The target is a BON domain-containing protein from Bacteroidota.

Target sequence: MKGKIKIKVLEHLDKKWMNCFEGMEISYEGNNTILSGDIKDEAHLHGILNQIRDLNLKIISLNPSEK

Starting antibody Fv, numbered sequentially along each chain (H: marks heavy, L: light, and target residues take no prefix): VH: EVHLQQSGPELVKPGASVKMSCKTSGYTFDDAQIHWMKQSHGKSLEWIGGIAPAFGRTTYNQKFKVRATLTVGRSSSTAYMDLRSLTSEDSAVYYCVRRQYLGGKFSSVWGAGTTVTVSS VL: DIVLTQSPGSLTVSLGQRATISCRASESLTDYGDNALHWYQQKPGQSPKLLIYRASNLEFGIPARFNGSGSGTDFALTINPVEADDVATYFCQQLLQQPKTFGGGTKLEIK

Modelled complex:
Amino acid sequence: MKGKIKIKVLEHLDKKWMNCFEGMEISYEGNNTILSGDIKDEAHLHGILNQIRDLNLKIISLNPSEK
Amino acid sequence: EVHLQQSGPELVKPGASVKMSCKTSGYTFDDAQIHWMKQSHGKSLEWIGGIAPAFGRTTYNQKFKVRATLTVGRSSSTAYMDLRSLTSEDSAVYYCVRRQYLGGKFSSVWGAGTTVTVSS
Amino acid sequence: DIVLTQSPGSLTVSLGQRATISCRASESLTDYGDNALHWYQQKPGQSPKLLIYRASNLEFGIPARFNGSGSGTDFALTINPVEADDVATYFCQQLLQQPKTFGGGTKLEIK
Repeated sequence: MKGKIKIKVLEHLDKKWMNCFEGMEISYEGNNTILSGDIKDEAHLHGILNQIRDLNLKIISLNPSEK
Repeated sequence: EVHLQQSGPELVKPGASVKMSCKTSGYTFDDAQIHWMKQSHGKSLEWIGGIAPAFGRTTYNQKFKVRATLTVGRSSSTAYMDLRSLTSEDSAVYYCVRRQYLGGKFSSVWGAGTTVTVSS
Repeated sequence: DIVLTQSPGSLTVSLGQRATISCRASESLTDYGDNALHWYQQKPGQSPKLLIYRASNLEFGIPARFNGSGSGTDFALTINPVEADDVATYFCQQLLQQPKTFGGGTKLEIK
């Protein structure tokens, strides 16, 4: 997958976490965190997903973005 | 080159606590997670927990959560595991493991292990 | 907990033959097109070493005779041809959900 994407994560993450997720910005929807950014390639996406899993965070959704 | 130097063996009595260390080199400490694994003699591996040093975020296997505490010394690039209320079932080799996800590449580098022996 | 069942528990092969080790998960390890299943080698007296990550990707420095395959619940590690240096115990591990579980291991021996 390549292009603009939003990943919704179940938790409110402090904005200091932005650097943990290569190329992503943090915003919020209620008590949940939205990671938004441009995905370069499949490897970039999978790196972010595995980082989320290793931090014991739950992915609510992963969708293309019109950003 | 990534290297994880684990502290030496521990011989302790039941009920004691042990704090092991894992000094890292060859990479930027804040860029990767440190995870801890237990291997009892002749057995498979169990995941104890992990820590992301930059944020202090920890995650634990519920089996170990009450007795294990993961911390870091960021200035010394060292990860620690404090294991409390030890029993004979805690006799094992404990590994620290550096995990990193960069450019889609998963990397897992293991220390040589710290042997803990609990004897009465 | 996700249970990983490895088979066989032990395997004896001749030099130059193919060895295949199975890892079956109690739940799918495929999520968003990624396989959260990894393979480790543990030689006698040593700590584990990463061989294969995300089911099919060779770690740096691992010989091409190691091959990982599979998706969903069924994964395999193939060693072809088997060499003397491959005497070890092999473990699969899932990193999809907590607790991060391992398979029971498969001991490879040369006859």

Every structure and every effect on binding described here is computed by a prediction model, not measured.

## Trial 1: H:Y101Q

H:Y101, in CDR-H3, lies against G47, N50, Q51 and D54 on a target helix and hydrogen-bonds to D54. With glutamine in its place, predicted affinity is about the same, and the starting design remains the running best. H:Q101 keeps only the N50 contact, so the ring's other interactions appear dispensable in this setting.

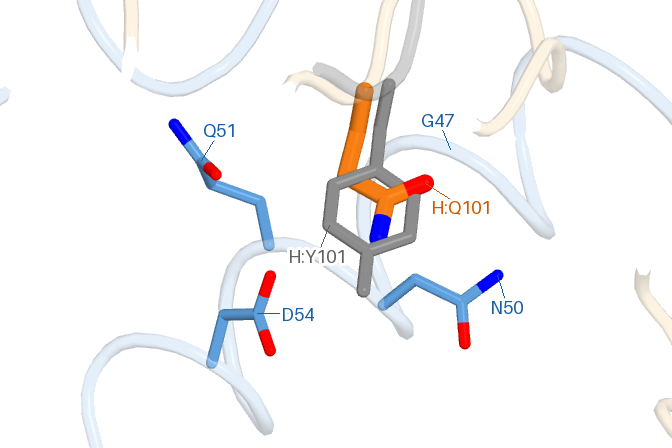
H:Y101Q near G47, N50, Q51 and D54, with the old side chain in gray, the new one in orange and target residues in blue. Throughout, dashed lines are the polar contacts of just the one model drawn; the text counts only contacts that most of the models share.

## Trial 2: L:Y32M/L:D34Y

In CDR-L1, L:Y32 covers the hydrophobic residues L49, I59 and L62, while L:D34 touches H46, hydrogen-bonds to N50 and forms a salt bridge with R53. Predicted affinity falls, and the pair is dropped. Methionine reaches only L62, and L:Y34 keeps H46 and N50 but cannot supply the salt bridge. Reduced hydrophobic cover or the missing charge could each be responsible.

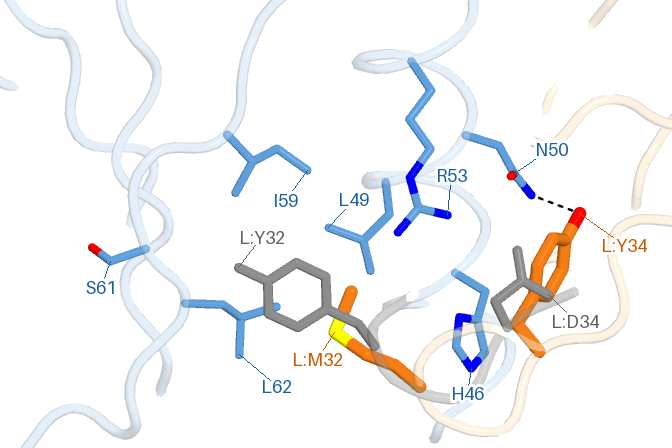
L:Y32M/L:D34Y with H46, L49, N50, R53, I59 and L62.

## Trial 3: L:A36V

L:A36, also in CDR-L1, only grazes R53. The modelled interface improves with valine, and this design becomes the running best. L:V36 brushes both N50 and R53. Its extra methyl groups may fill a little space or steady the loop, though such faint contacts do not establish a cause.

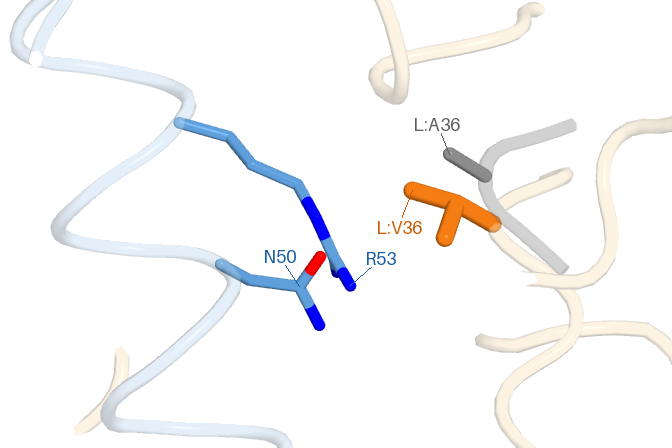
L:A36V beside N50 and R53.

## Trial 4: H:L102Y

H:L102 in CDR-H3 makes marginal contact with E22, in a target loop. The variant scores level with the running best and is not kept. The tyrosine finds no stable partner, so little seems to be gained or lost.

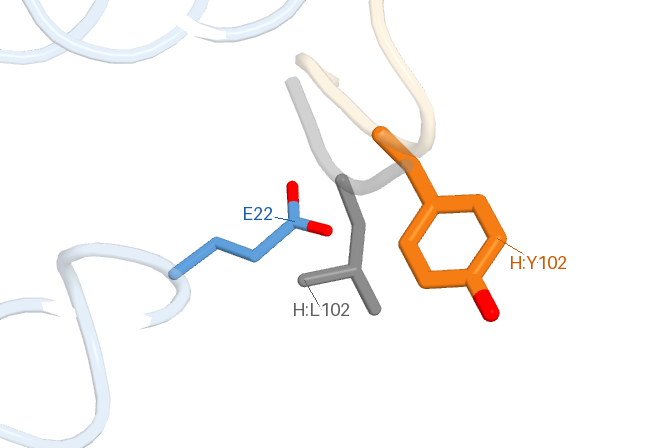
H:L102Y and the target's E22.

## Trial 5: L:D34A/L:Q98Y

L:D34 engages H46, N50 and R53, and L:Q98 in CDR-L3 rests against N56. This variant is less likely to bind, by the model, and is set aside. Alanine retains only H46. L:Y98 keeps N56 and adds hydrogen bonds to the D54 and N56 backbone, while L:K100 loses its bond to the R53 backbone. As in trial 2, the L:D34 salt bridge disappears, which suggests that it matters, although neither trial isolates it.

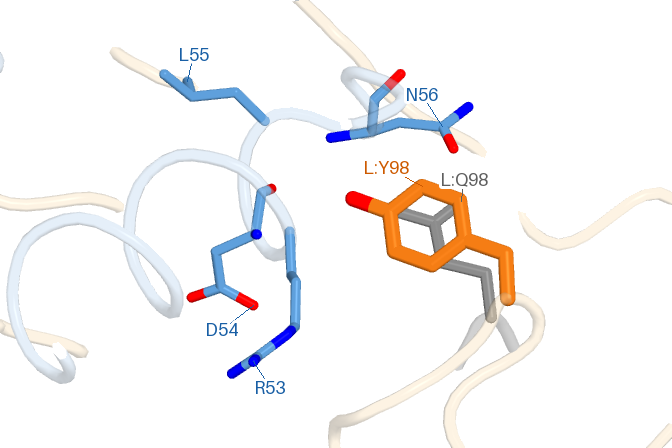
L:Q98Y with R53, D54, L55 and N56.

## Trial 6: H:G104P/L:L95I

H:G104 in CDR-H3 skims E22, A43 and H44, and L:L95 in CDR-L3 skims R53 and D54. Predicted affinity is lower, so neither replacement is retained. Isoleucine now meets N50, and proline has no lasting target contact. Proline restricts a backbone that glycine leaves flexible, a possible cost that cannot be separated from the effect of the isoleucine.

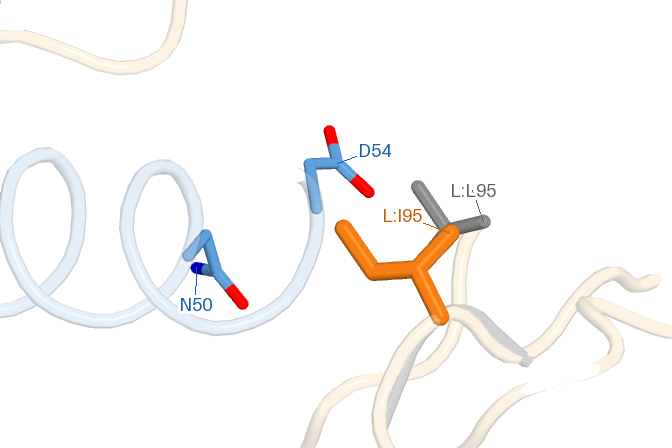
L:L95I near N50 and D54.

## Trial 7: H:R57G/H:L102T

H:R57 in CDR-H2 forms a salt bridge with E11, lies along W17, L55 and L57, and hydrogen-bonds to the L55 and N56 backbone. H:L102 just reaches E22. The modelled interface deteriorates, and the running best stands. Threonine remains as peripheral as leucine, whereas glycine keeps none of the arginine's interactions, making that loss the likelier cause.

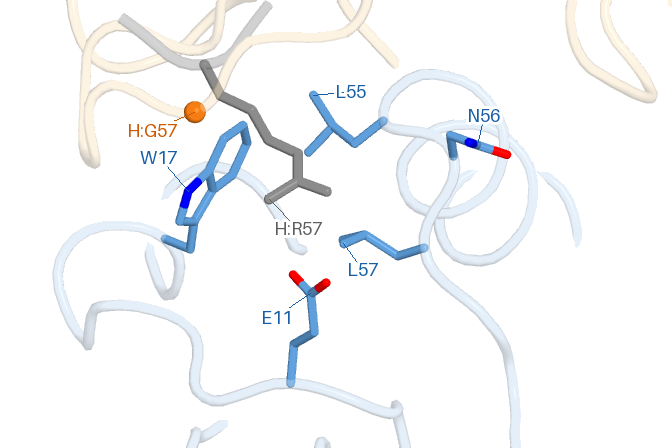
H:R57G with E11, W17, L55, N56 and L57.

## Trial 8: H:A52F/L:L95A

H:A52 in CDR-H2 is at the edge of contact with L55, as L:L95 is with R53 and D54. Predicted affinity rises, and both replacements enter the running best.

Phenylalanine presses against W17, D54 and L55, while L:A95 stays marginal. H:Q33 gains hydrogen bonds to Q51 and D54, and L:Q98 gains one to the D54 backbone, though H:F55 loses C20 and H:R57 loses N56 and L57. The ring plausibly fills a partly hydrophobic gap, but the smaller alanine may also help the chains settle.

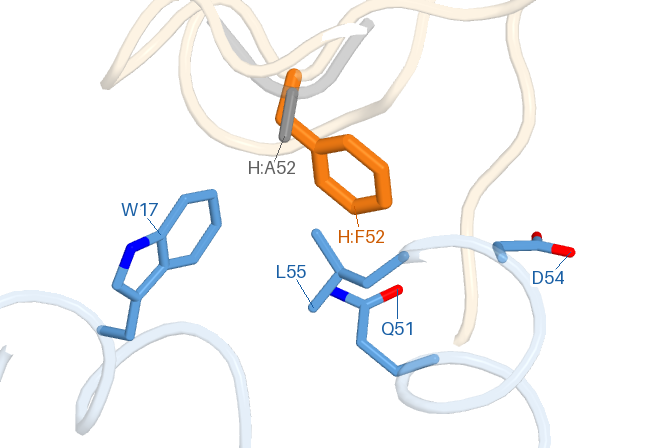
H:A52F among W17, Q51, D54 and L55.

## Trial 9: H:Y101F

H:Y101 now contacts G47, N50 and D54, still with a hydrogen bond to D54. Without its hydroxyl, the design scores far below the running best and is discarded. The model cannot place the binder reliably, so no new contacts can be read. Since glutamine was tolerated earlier, this position may prefer a polar tip to a bare ring. The D54 bond alone is no explanation, because glutamine lacked it too.

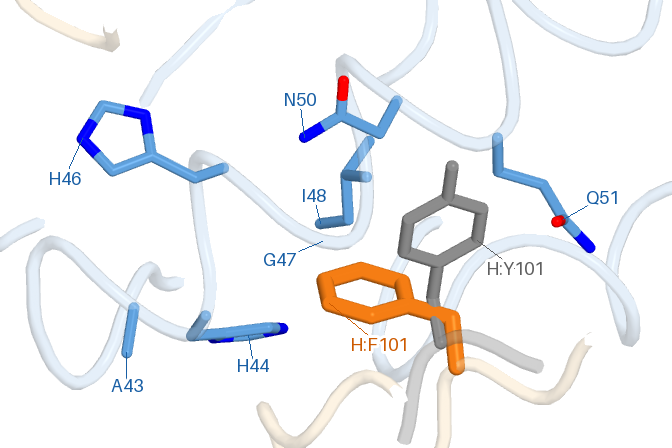
H:Y101F laid onto the earlier design's pose, near H46, G47, N50 and Q51.

## Trial 10: H:G104Q

H:G104 sits just within reach of A43 and H44. Predicted affinity falls sharply, and glycine stays. Glutamine makes no persistent contact, and the binder shifts on the target. H:Q33 loses its bonds to Q51 and the D54 side chain, while H:D31 pairs with K16 and H:F55 meets L13. The loop may need glycine's small size or backbone freedom to hold its position.

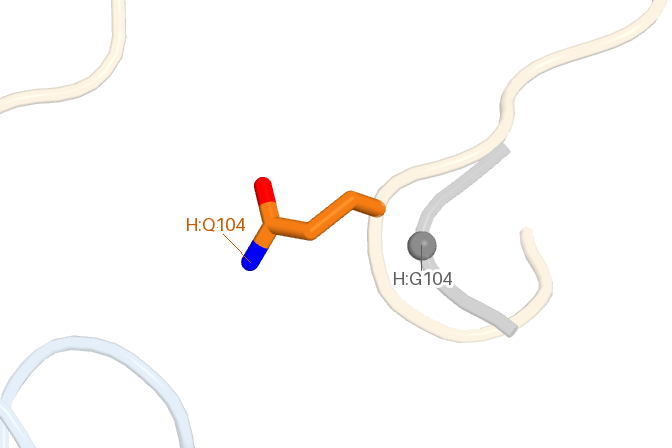
H:G104Q, with the old binder laid onto the new pose and no target residue close enough to draw.

## Trial 11: H:G104P/L:L96F

H:G104 borders A43 and H44, and L:L96 in CDR-L3 leans on R53. By the model, the variant is much less likely to bind, and it is not carried forward. Proline contacts A43 and phenylalanine keeps R53, but L:D31 loses its salt bridge and backbone hydrogen bond to R53. Either replacement could have disturbed this charged site.

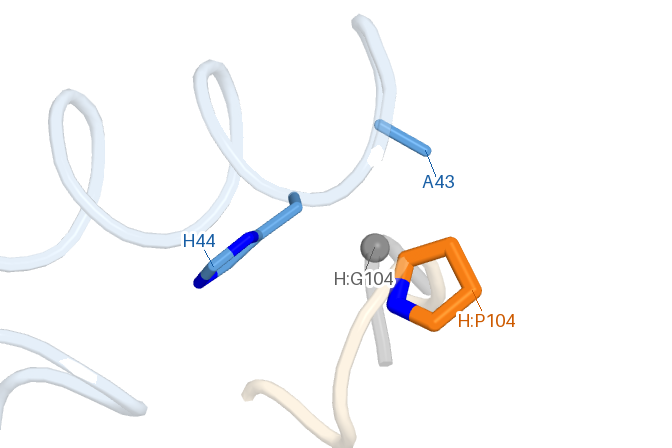
H:G104P beside A43 and H44.

## Trial 12: H:R57G/L:G33D

H:R57 holds E11, W17 and L55, while L:G33 in CDR-L1 grazes H46. The pair scores below the running best and is dropped. Aspartate adds no firmer contact, and glycine retains only a trace of W17. As in trial 7, the probable cost is losing arginine, whose charged tip and long aliphatic stem suit an acid next to a hydrophobic patch.

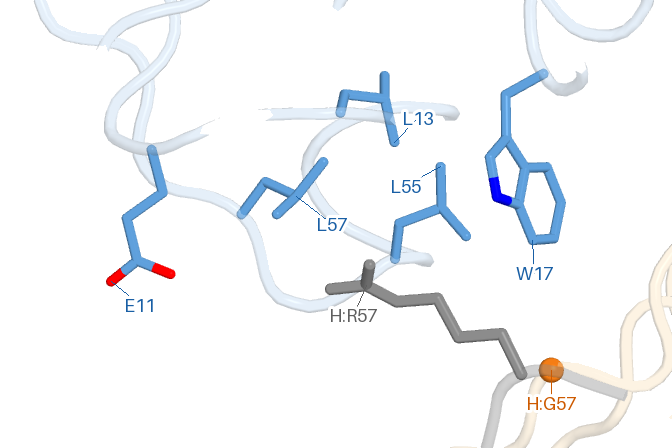
H:R57G with E11, L13, W17, L55 and L57.

## Trial 13: H:F55P/H:L102Y

H:F55 in CDR-H2 rests on K16 and W17, and H:L102 lightly touches E22. Predicted affinity is higher, making this the running best.

Proline sits against W17 and C20, tyrosine now settles against E22, and H:R57 regains its bond to the N56 backbone. Some contacts lapse: H:F52 with W17, H:Y101 with D54 and L:Y32 with I59. Proline may stiffen its loop in a useful shape. H:L102Y alone was neutral in trial 4, but the background has changed, so either replacement or both may contribute.

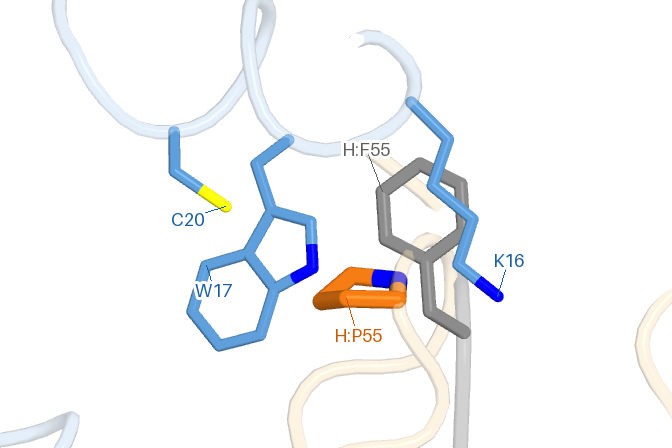
H:F55P near K16, W17 and C20.

## Trial 14: H:Y101Q/L:R54I

H:Y101 lies over G47 and N50, and L:R54 in CDR-L2 meets H46. The modelled interface deteriorates greatly, leaving the running best unchanged. Glutamine only brushes its neighbours, isoleucine keeps H46, and across the interface H:R57 loses its side-chain contact with L55 and its bond to N56. Glutamine's tolerance in trial 1 casts suspicion on L:R54I, although the tyrosine may matter more in this later design.

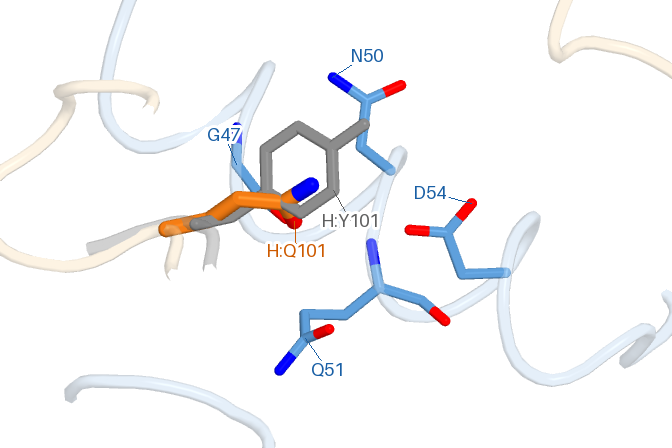
H:Y101Q with G47, N50, Q51 and D54.

## Trial 15: L:R54Y/L:L96D

L:R54 contacts H46, and L:L96 contacts R53. Predicted affinity is lower, and both original residues stay. Tyrosine trades H46 for a hydrogen bond to N50, and aspartate forms a salt bridge and a backbone hydrogen bond with R53. These gains do not explain the outcome. One possibility is that another acid near L:D31 and L:D34 costs more in repulsion and lost hydration than it returns.

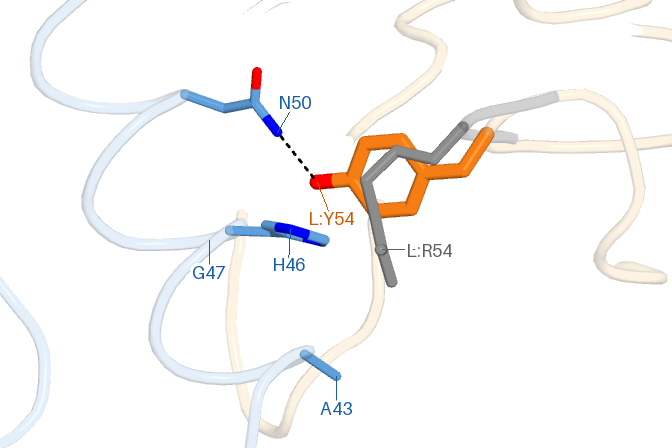
L:R54Y near A43, H46, G47 and N50.

## Trial 16: H:G104A

H:G104 lies close to E22, A43 and H44. The alanine variant scores below the running best and is not adopted. It only grazes A43, while H:Y101 recovers contact with D54. That even a methyl group is unfavorable supports the inference that this loop needs glycine's flexibility or compactness.

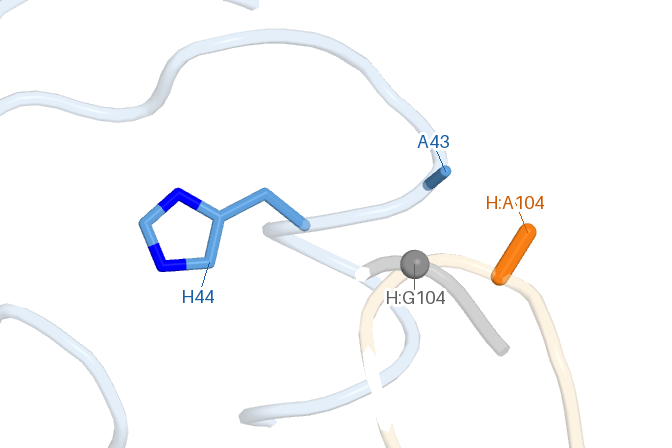
H:G104A beside A43 and H44.

## What the predictions favor

The overall best is the design from trial 13, carrying H:A52F/H:F55P/H:L102Y/L:A36V/L:L95A. Its modelled interface is confident, and it scores far above the start.

Final sequence: VH: EVHLQQSGPELVKPGASVKMSCKTSGYTFDDAQIHWMKQSHGKSLEWIGGIFPAPGRTTYNQKFKVRATLTVGRSSSTAYMDLRSLTSEDSAVYYCVRRQYYGGKFSSVWGAGTTVTVSS VL: DIVLTQSPGSLTVSLGQRATISCRASESLTDYGDNVLHWYQQKPGQSPKLLIYRASNLEFGIPARFNGSGSGTDFALTINPVEADDVATYFCQQALQQPKTFGGGTKLEIK

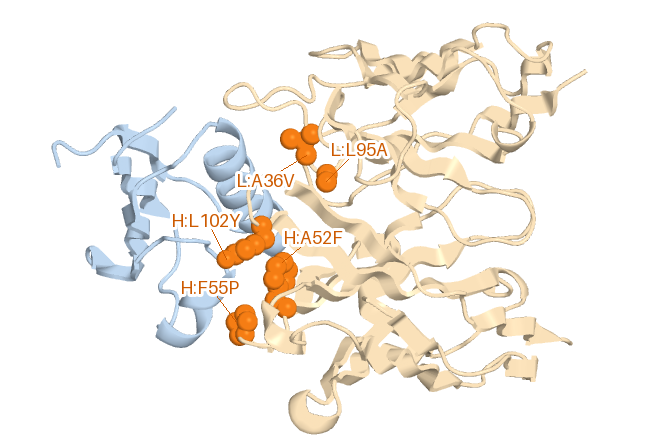
The final complex, with the target in pale blue, the binder in pale orange and side chains that differ from the start as orange spheres.

The predicted interface centres on the target helix from H46 to L55. R53 is met by the acids L:D31 and L:D34 and the hydrophobic L:L96. D54 is met by the bases H:R99 and L:K100 and the amide of H:Q33. Around this charged core, the predictions favor the aromatic L:Y32 over L49 and L62, tyrosine at H:101 over G47 and N50, and arginine at H:57 spanning E11, W17 and L55.

Valine at L:36 helps on its own in the model. The phenylalanine at H:52 against L55 is favored together with a small L:A95, and the proline at H:55 against W17 and C20 together with H:Y102 at E22.

The predictions argue most directly against replacing H:G104 or removing the hydroxyl of H:Y101. Paired replacements also caution against giving up H:R57, L:D34, L:R54 or L:L96. Additional contacts do not by themselves raise predicted affinity, so the safer course is to fill small gaps while preserving the existing charge pairs and the CDR-H3 glycine at H:104.